Side-chain swaps in a nanobody against MMAB

The target is corrinoid adenosyltransferase MMAB.

Target sequence: MFHVTNLFKLMESTSLRKLSSKSFPKIYTKTGDKGTSATYTGERRSKDDVIFEALGSTDELSSAIGLAAEYCKDQDLISRLQQVQCVLQDIGSCVATPHSSAREAHLKNTQFTPIYTEDLENWIDRYTEELPPLKNFILPSGGLCSAHLHVARSICRRAERRVVPLVKANEISQEPLKYLNRLSDFLFTAARFAAMKDGREEKNYQRPKHLDKSDSVK

Starting nanobody, numbered sequentially along its chain: QVQLVESGGGVVQPGRSLRLSCAASGSNFSIYKMGWYRQAPGKQRELVASIFSRNGKTNYADSVKGRFTISRDNSKNTMYLQMNSLKPEDTAVYYCYARATVYGGGFFYMLAEYWGQGTQVTVSS

Here is the predicted structure of the unmutated complex.
């Protein structure tokens, strides 16, 4: 029975650490000194708001992609969506360790390779070769997988906007922003591919009749 | 919508050079990939070269590697194909293509592919 008691003490001493007992979840705890200027107080709070919005948007995007993947039947697409979720975690790490407040070891561990964006471009090309050309703008439609991928696409565009200020301030590199920009194109293409694989038609935009036939009172 | 206009085709002797140009025009678009296809008489259209806007990554058909160079000027939405050491088998109609994000107002956009009308390249002695 001493074996069970030792396991409890080990679990208590290592996993609980009480240092996190008050604030949870602490998935983006501040890292190192905040690295702010002497006129900092207002700027620091604004920067913290930008970081929180970028993290939240990236987290929401990953969740939306995960939801879409639950409706996906194509195994290659499922695998690629899961790879995207992993890259989004890496983007979250970059955002959580901005250059002005990151320790040197964190900067090495949060480097972001441009190969991830090249993967997206290659995948877009592969799916595009299997899809008919678009002649019209489409509505988000084409089955549950396609519809949820379009939701993820819209969230991706918002996440991109939230990351822009960090890139402009040189707090993270341009590579996560380039990735998010291309990812919205990938999600658009993947949604079309999912609709095709589900045997569903994508709905074309048609100007509502009321607007198109709105003539003068004469 | 996007319109592509090719220029620079012509008749040349083997071993000589030509430079093709493709200019994209229109409104509310952003090109992310451009390239060239060619079609010889009685054959299917084949990829010659392509280039991505983001990183300038290029791809070439094996038959043109080392002889042809694709490049672009993103500020003018113009792409070039430098064709050196031309051979009779390079004789074809060369088509410019572009893949673009097209914006339809509000929140609409789509990824679309556009083609030029083609320009004739003839290599004969």
């Amino acid at each position: 029975m001493f074996h069970v008691t030792n396991l409890f003490k080990l679990m208590e001493s290592t996993s609980l650490r009480k240092l996190s007992s008050k604030s949870f979840p602490k998935i983006y705890t501040k890292t190192g000194d905040k690295g702010t200027s002497a006129t900092y107080t207002g700027e620091r709070r604004s920067k913290d708001d930008v970081i929180f919005e970028a993290l939240g948007s990236t987290d929401e995007l990953s969740s939306a992609i995960g939801l879409a993947a639950e409706y996906c039947k194509d195994q290659d697409l499922i695998s690629r969506l899961q790879q995207v979720q992993c890259v989004l975690q890496d983007i979250g790490s970059c955002v959580a360790t901005p250059h002005s407040s990151a320790r040197e070891a964190h900067l090495k561990n949060t480097q972001f390779t441009p190969i991830y964006t090249e993967d997206l471009e290659n995948w877009i090309d592969r799916y595009t070769e299997e899809l008919p050309p678009l002649k019209n703008f489409i509505l988000p439609s084409g089955g549950l997988c396609s519809a949820h991928l379009h939701v993820a696409r819209s969230i991706c565009r918002r996440a991109e906007r939230r990351v822009v200020p960090l890139v402009k301030a040189n707090e993270i590199s341009q590579e996560p922003l380039k990735y998010l920009n291309r990812l919205s194109d990938f999600l658009f293409t993947a949604a079309r591919f999912a609709a095709m694989k589900d045997g569903r038609e994508e709905k074309n935009y048609q100007r509502p009749k009321h607007l198109d036939k709105s003539d003068s009172v004469k | 919508q996007v319109q592509l206009v090719e220029s620079g085709g012509g008749v040349v002797q083997p071993g000589r050079s030509l430079r093709l140009s493709c200019a994209a025009s229109g409104s509310n678009f952003s090109i992310y990939k451009m390239g060239w296809y060619r079609q010889a008489p009685g054959k299917q259209r084949e990829l010659v070269a392509s280039i991505f806007s983001r990183n300038g990554k290029t791809n070439y058909a094996d038959s043109v590697k080392g002889r042809f160079t694709i490049s672009r000027d993103n500020s003018k939405n113009t792409m070039y194909l430098q064709m050196n050491s031309l051979k009779p088998e390079d004789t074809a109609v060369y088509y410019c293509y572009a893949r673009a994000t097209v914006y339809g107002g509000g929140f609409f956009y789509m990824l679309a592919e556009y083609w030029g009308q083609g320009t004739q390249v003839t290599v004969s002695s």

Every structure and binding outcome here comes from prediction, not measurement.

1. Q: The starting nanobody serves as the template, the best design so far. What does K33H+R99K, in CDR1 and CDR3, do to it?
A: Computed binding goes down sharply. In the template, K33 and R99 both form salt bridges with target D125, and R99 also rests against target T128. Histidine is mostly uncharged and lysine is shorter than arginine, so weaker pairing with D125 is plausible. The variant cannot be placed reliably, however, and neither swap can be singled out.

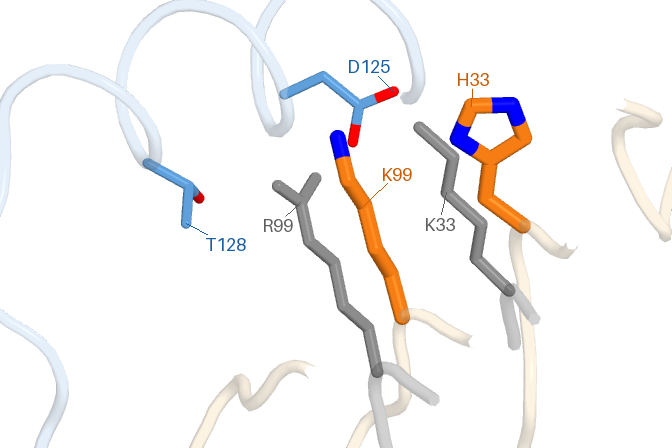
R99K and K33H near target D125 and T128, with old side chains gray, new ones orange and target residues blue. Each close-up shows one of several predicted models, with close polar atoms joined by dashes; the text counts only contacts that most of the models share.

2. Q: What follows from adding a hydroxyl in CDR2 with F52Y?
A: Computed binding goes up by a wide margin, and this variant becomes the template. The ring still lies against target E121, while its hydroxyl hydrogen bonds to target D125. The nanobody also shifts, bringing its Y32 against target E121 and I124, with a hydrogen bond to the E121 backbone. Tyrosine seems to suit this acidic helix because it adds a donor without giving up the ring.

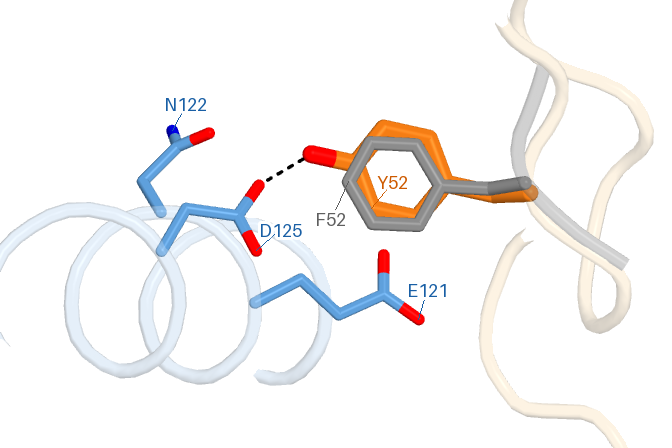
F52Y beside target E121, N122 and D125.

3. Q: How does Y52M+R99E fare?
A: It sends computed binding far down. No dependable pose emerges, so any explanation rests on the old contacts. Methionine cannot reproduce the hydrogen bond from binder Y52 to target D125, and glutamate puts a negative charge where R99 paired with that same aspartate. Either swap could be costly.

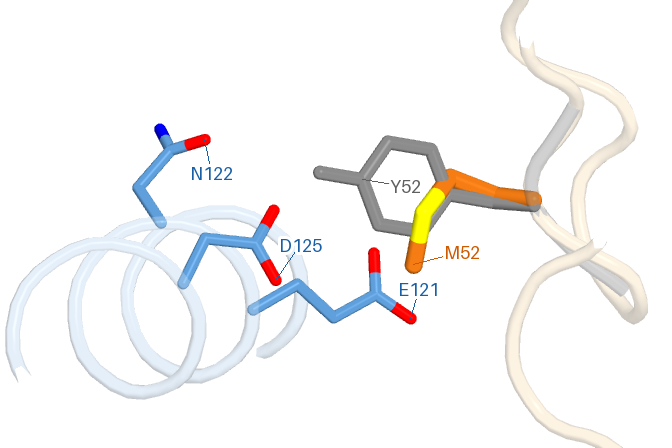
Y52M laid onto the template's pose, with target E121, N122 and D125.

4. Q: What happens with R54K+Y109P, in CDR2 and CDR3?
A: Computed binding goes down steeply. Binder R54 touches target T117 and K178 and forms a salt bridge with E121, whereas lysine makes just a hydrogen bond to target N181. Binder Y109 lies among target R153, R157, S184 and F188 and hydrogen bonds to S184 and D185; proline keeps only R157. The nanobody moves, and its F107 takes over target F137 and Y205 from F108. Both positions lose contacts, so both may contribute.

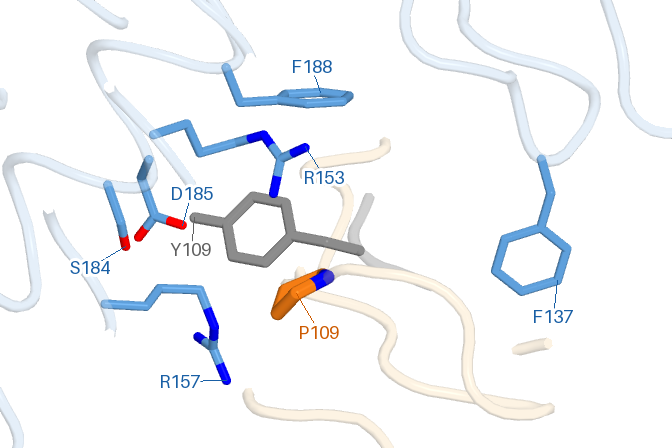
Y109P among target R153, R157, S184, D185 and F188.

5. Q: Where does Y52F+G104E leave computed binding?
A: It goes down. Phenylalanine stays against target E121 but cannot hydrogen bond to D125, and binder Y32 loses its own bond to that aspartate. In CDR3, E104 leans on target F137, which glycine only grazed. Given variant 2, the missing hydroxyl is a likely cause, while the effect of G104E alone is unknown.

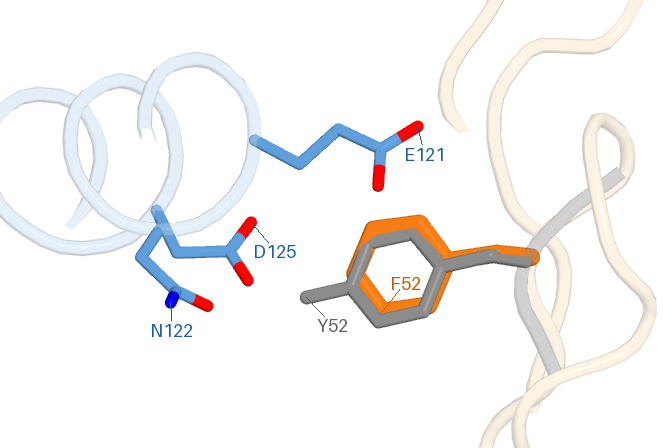
Y52F next to target E121, N122 and D125.

6. Q: Y52F+Y109F removes two hydroxyls and keeps both rings. What is the result?
A: The pair brings computed binding down. Binder F52 still meets target E121, and F109 still sits among target R153, R157 and F188. Gone are the hydrogen bonds from binder positions 52 and 32 to target D125, and from 109 to the target's D185 side chain and the S184 and D185 backbone. Ring packing apparently does not make up for these polar links.

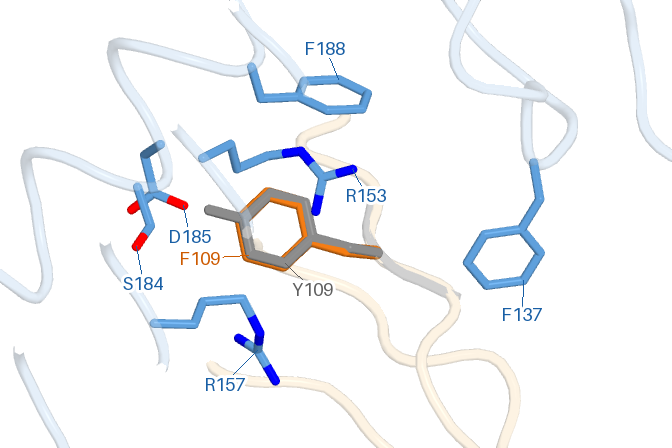
Y109F with target R153, R157, S184, D185 and F188.

7. Q: What is the effect of N55W+E113L, in CDR2 and CDR3?
A: Computed binding goes down a long way. Binder N55 has no lasting contact in the template, and E113 only brushes target T128 and P133. Tryptophan reaches target K178, while leucine finds no steady partner. The pose changes, and binder Y32 loses its hold on target E121 and D125. The bulky indole may displace the nanobody, though the swaps are not tested apart.

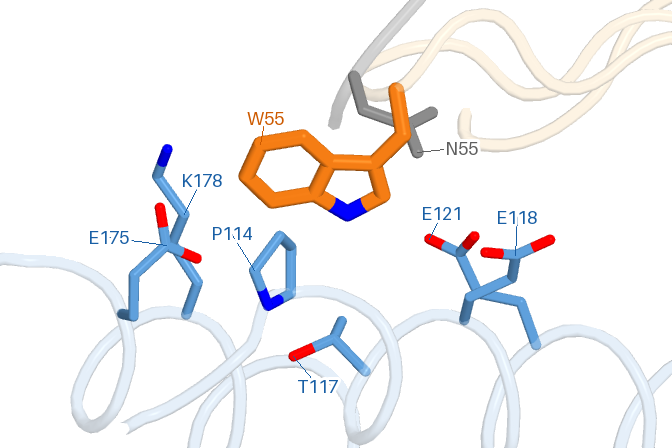
N55W near target T117, E118, E121, E175 and K178.

8. Q: How does the template respond to R54N+R99K?
A: Its computed binding goes down heavily. N54 gives up the salt bridge to target E121, making only a backbone hydrogen bond with target K178. K99 keeps the bridge to target D125 but leaves T128. As the nanobody repositions, its Y32 comes away from target E121 and I124. Preserving the charge at 99 is not enough in this combination.

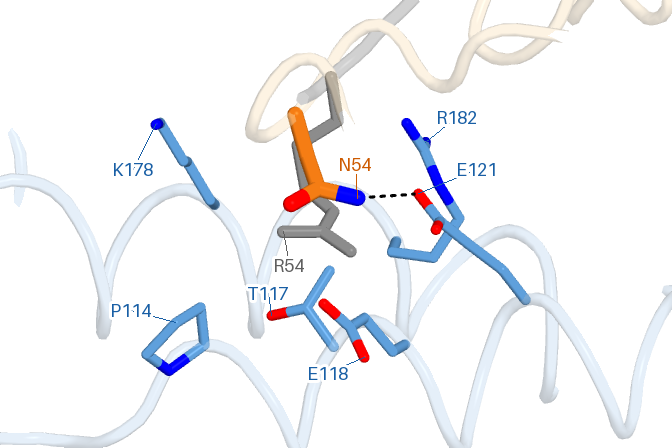
R54N alongside target T117, E121, K178 and R182.

9. Q: And what of R54L+F107G?
A: Computed binding goes up, and both swaps enter the template. Leucine forfeits the salt bridge to target E121 but nestles against K178 and R182. Its binder neighbours gain hydrogen bonds, S53 to target R182 and N55 to target K178. A compact nonpolar side chain may fit the carbon stems of these basic residues better than another positive charge. Binder position 107 has no stable contact before or after, so contacts cannot reveal its share.

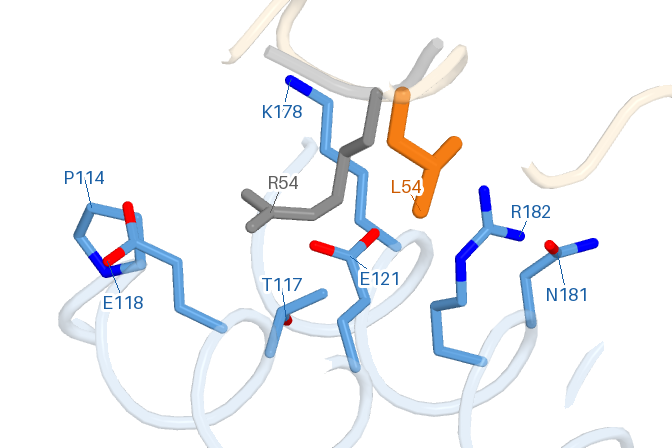
R54L with target T117, E121, K178 and R182.

10. Q: What comes of the adjacent CDR3 swaps Y109L+M110I?
A: Here computed binding goes down. L109 retains contact with target R153, R157 and F188 but offers no hydrogen bonds to S184 or D185. I110 keeps methionine's contacts with target L134, F137 and F188 and drops N136, while binder F108 slips off target Y205. The lost polar bonds echo variant 6, although thinner packing may also matter.

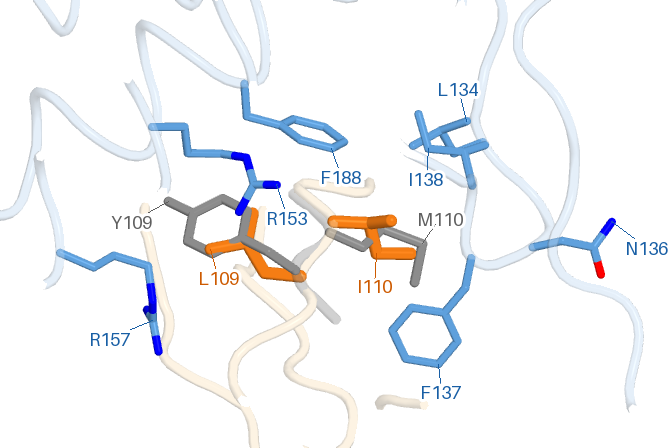
Y109L and M110I amid target L134, N136, F137, R153, R157 and F188.

11. Q: Which way does Y52R+S53V move computed binding?
A: Down. R52 looks well supplied, with salt bridges to target E121 and D125 and a hydrogen bond to N122. Valine, though, cannot keep serine's hydrogen bond to target R182, and the bond from binder N55 to target K178 disappears too. The new charge pairs perhaps repay less than the tyrosine and these two bonds provided.

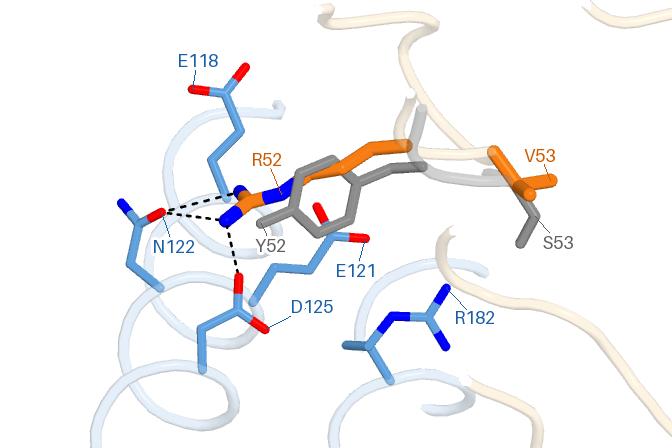
Y52R and S53V facing target E121, N122, D125 and R182.

12. Q: Y32I+Y109T replaces tyrosines in CDR1 and CDR3 with branched side chains. How does it compare?
A: Computed binding goes down relative to the template. I32 touches target R182 and D185 but lacks the ring's contacts with E121, I124 and D125. T109 merely skims target R153, R157 and F188 and makes none of the former hydrogen bonds. Both replacements seem too short to span their sites, even though binder R99 picks up target I124.

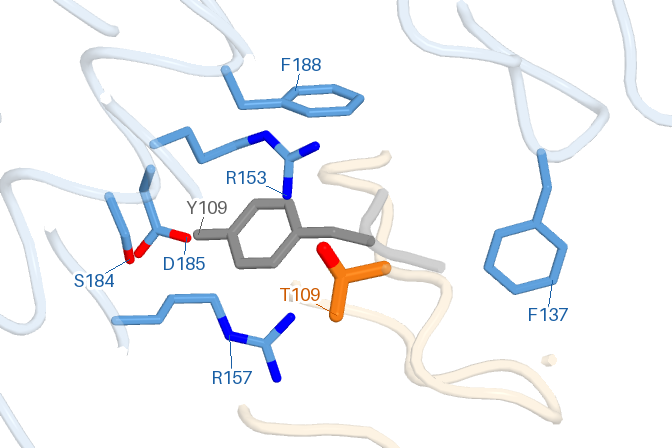
Y109T near target F137, R153, R157, D185 and F188.

13. Q: What does T101Y+Y109Q do within CDR3?
A: It drives computed binding down sharply. Binder T101 and Y109 both hydrogen bond to target D185 in the template. Afterwards Y101 simply rests on that aspartate, and Q109 contacts only target F188. Binder S53, Y103 and L111 also lose their links to target R182, R157 and D185, respectively. Stripping D185 of both donors is a likely part of the cost.

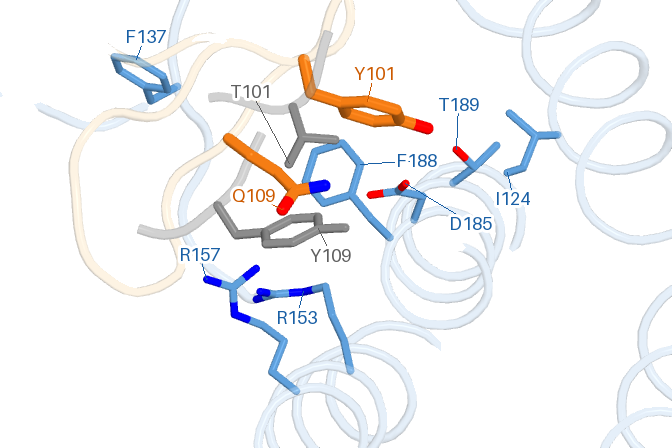
Y109Q and T101Y around target R153, R157, D185 and F188.

14. Q: At the same positions, how does T101P+Y109W turn out?
A: Computed binding goes far down. The modelled placement is too uncertain to read new contacts from. Both hydroxyls that served target D185 are removed; proline may also distort the loop, and tryptophan may be too large for the tyrosine's site.

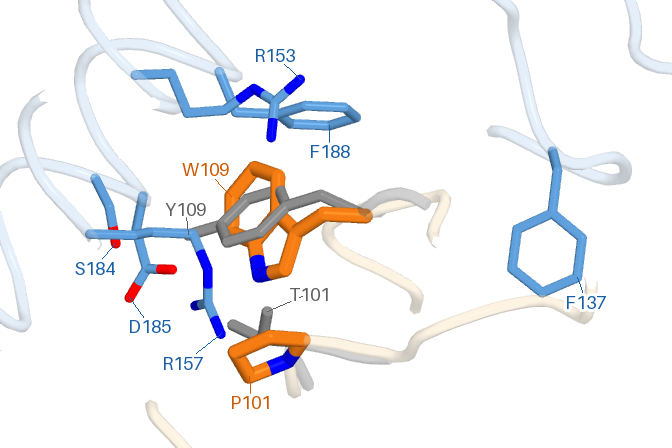
Y109W and T101P with target R153, R157, S184, D185 and F188.

15. Q: What is the outcome of Y32F+F108L, in CDR1 and CDR3?
A: Computed binding goes up, and the template takes on both swaps. F32 keeps the packing against target E121, I124 and R182 and its backbone hydrogen bond to R182, while shedding the hydroxyl's bonds to E121 and D125. L108 covers target F137 and Y205, as phenylalanine did. No contact is gained, so the contacts do not explain the rise, and neither swap can claim it alone.

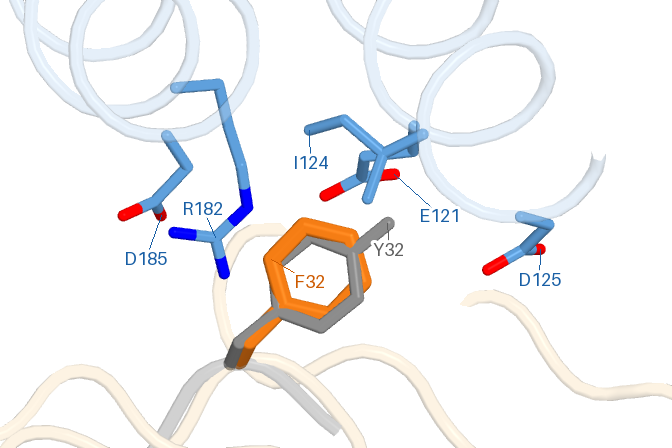
Y32F beside target E121, I124, D125 and R182.

16. Q: What does the single CDR3 swap Y103V change?
A: Computed binding stays about level, and the template keeps its tyrosine. Y103 lies against target R157, whereas valine hardly reaches R157 or F137. Hydrogen bonds from binder N55 to target K178 and from binder Y109 to the target S184 backbone also vanish. The ring and these two bonds therefore appear dispensable here.

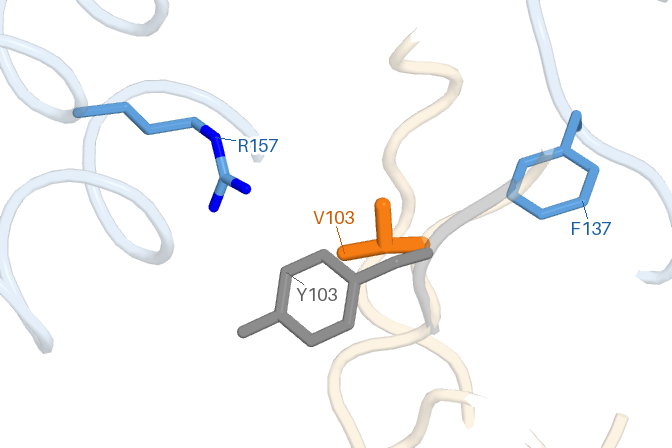
Y103V near target F137 and R157, with the template laid onto the variant's pose.

17. Q: What happens when Y109R puts a positive charge in CDR3?
A: The swap takes computed binding down. Arginine forms a salt bridge with target D185 and still touches R153 and F188, but its charge sits close to target R153 and R157. Binder Y103 loses target R157, and binder M110 loses target F188. Repulsion and looser packing probably outweigh the bridge, whereas neutral tyrosine engages D185 without that conflict.

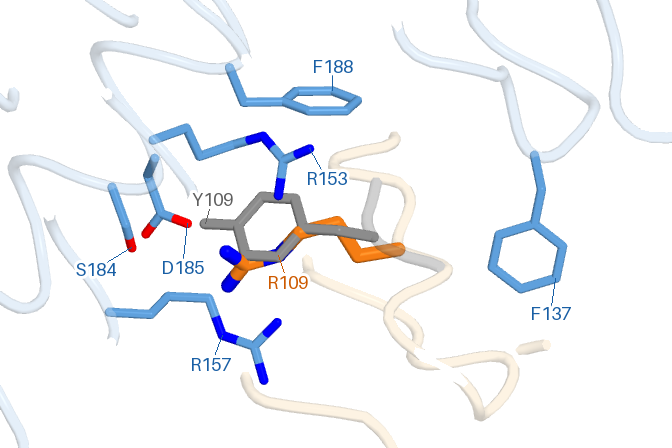
Y109R among target R153, R157, D185 and F188.

The best design overall is variant 15, which carries Y32F+F52Y+R54L+F107G+F108L. Its computed binding is far above that of the start.

Its sequence: QVQLVESGGGVVQPGRSLRLSCAASGSNFSIFKMGWYRQAPGKQRELVASIYSLNGKTNYADSVKGRFTISRDNSKNTMYLQMNSLKPEDTAVYYCYARATVYGGGGLYMLAEYWGQGTQVTVSS

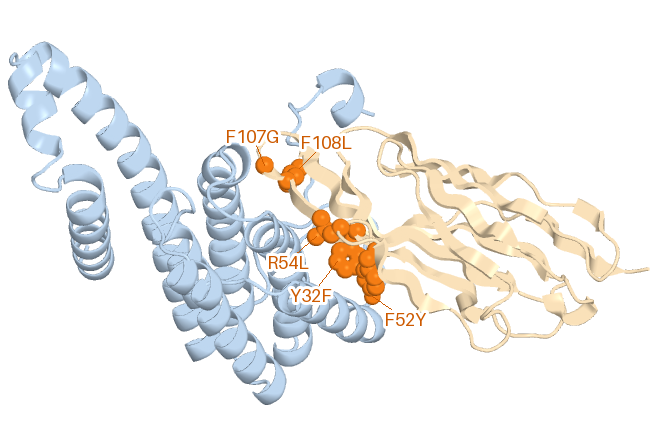
The whole final complex, with the target pale blue, the binder pale orange and side chains that differ from the start as orange spheres.

The predictions favor a binder that attends to two target aspartates. Around target D125, that means positive K33 and R99 and a tyrosine at binder position 52, whose hydroxyl is the one gain traced to a single swap. An aromatic ring at binder position 32 covers target E121, I124 and R182 and appears not to need a hydroxyl. Around target D185, the favored donors are binder T101 and Y109, the latter also laying its neutral ring among target R153, R157 and F188. Every variant replacing Y109 has lower computed binding, although only arginine is tried alone.

Elsewhere the predictions favor mostly nonpolar packing: binder L54 against target K178 and R182, with small polar S53 and N55 beside it, and binder L108, M110 and L111 across target L134, F137, F188 and Y205. Binder position 103 tolerates valine. They disfavor positive charge at 109 and, on the weaker evidence of paired swaps, an acid at 99, a bulky ring at 55, proline at 101 or 109, and loss of the hydroxyls that reach target D185.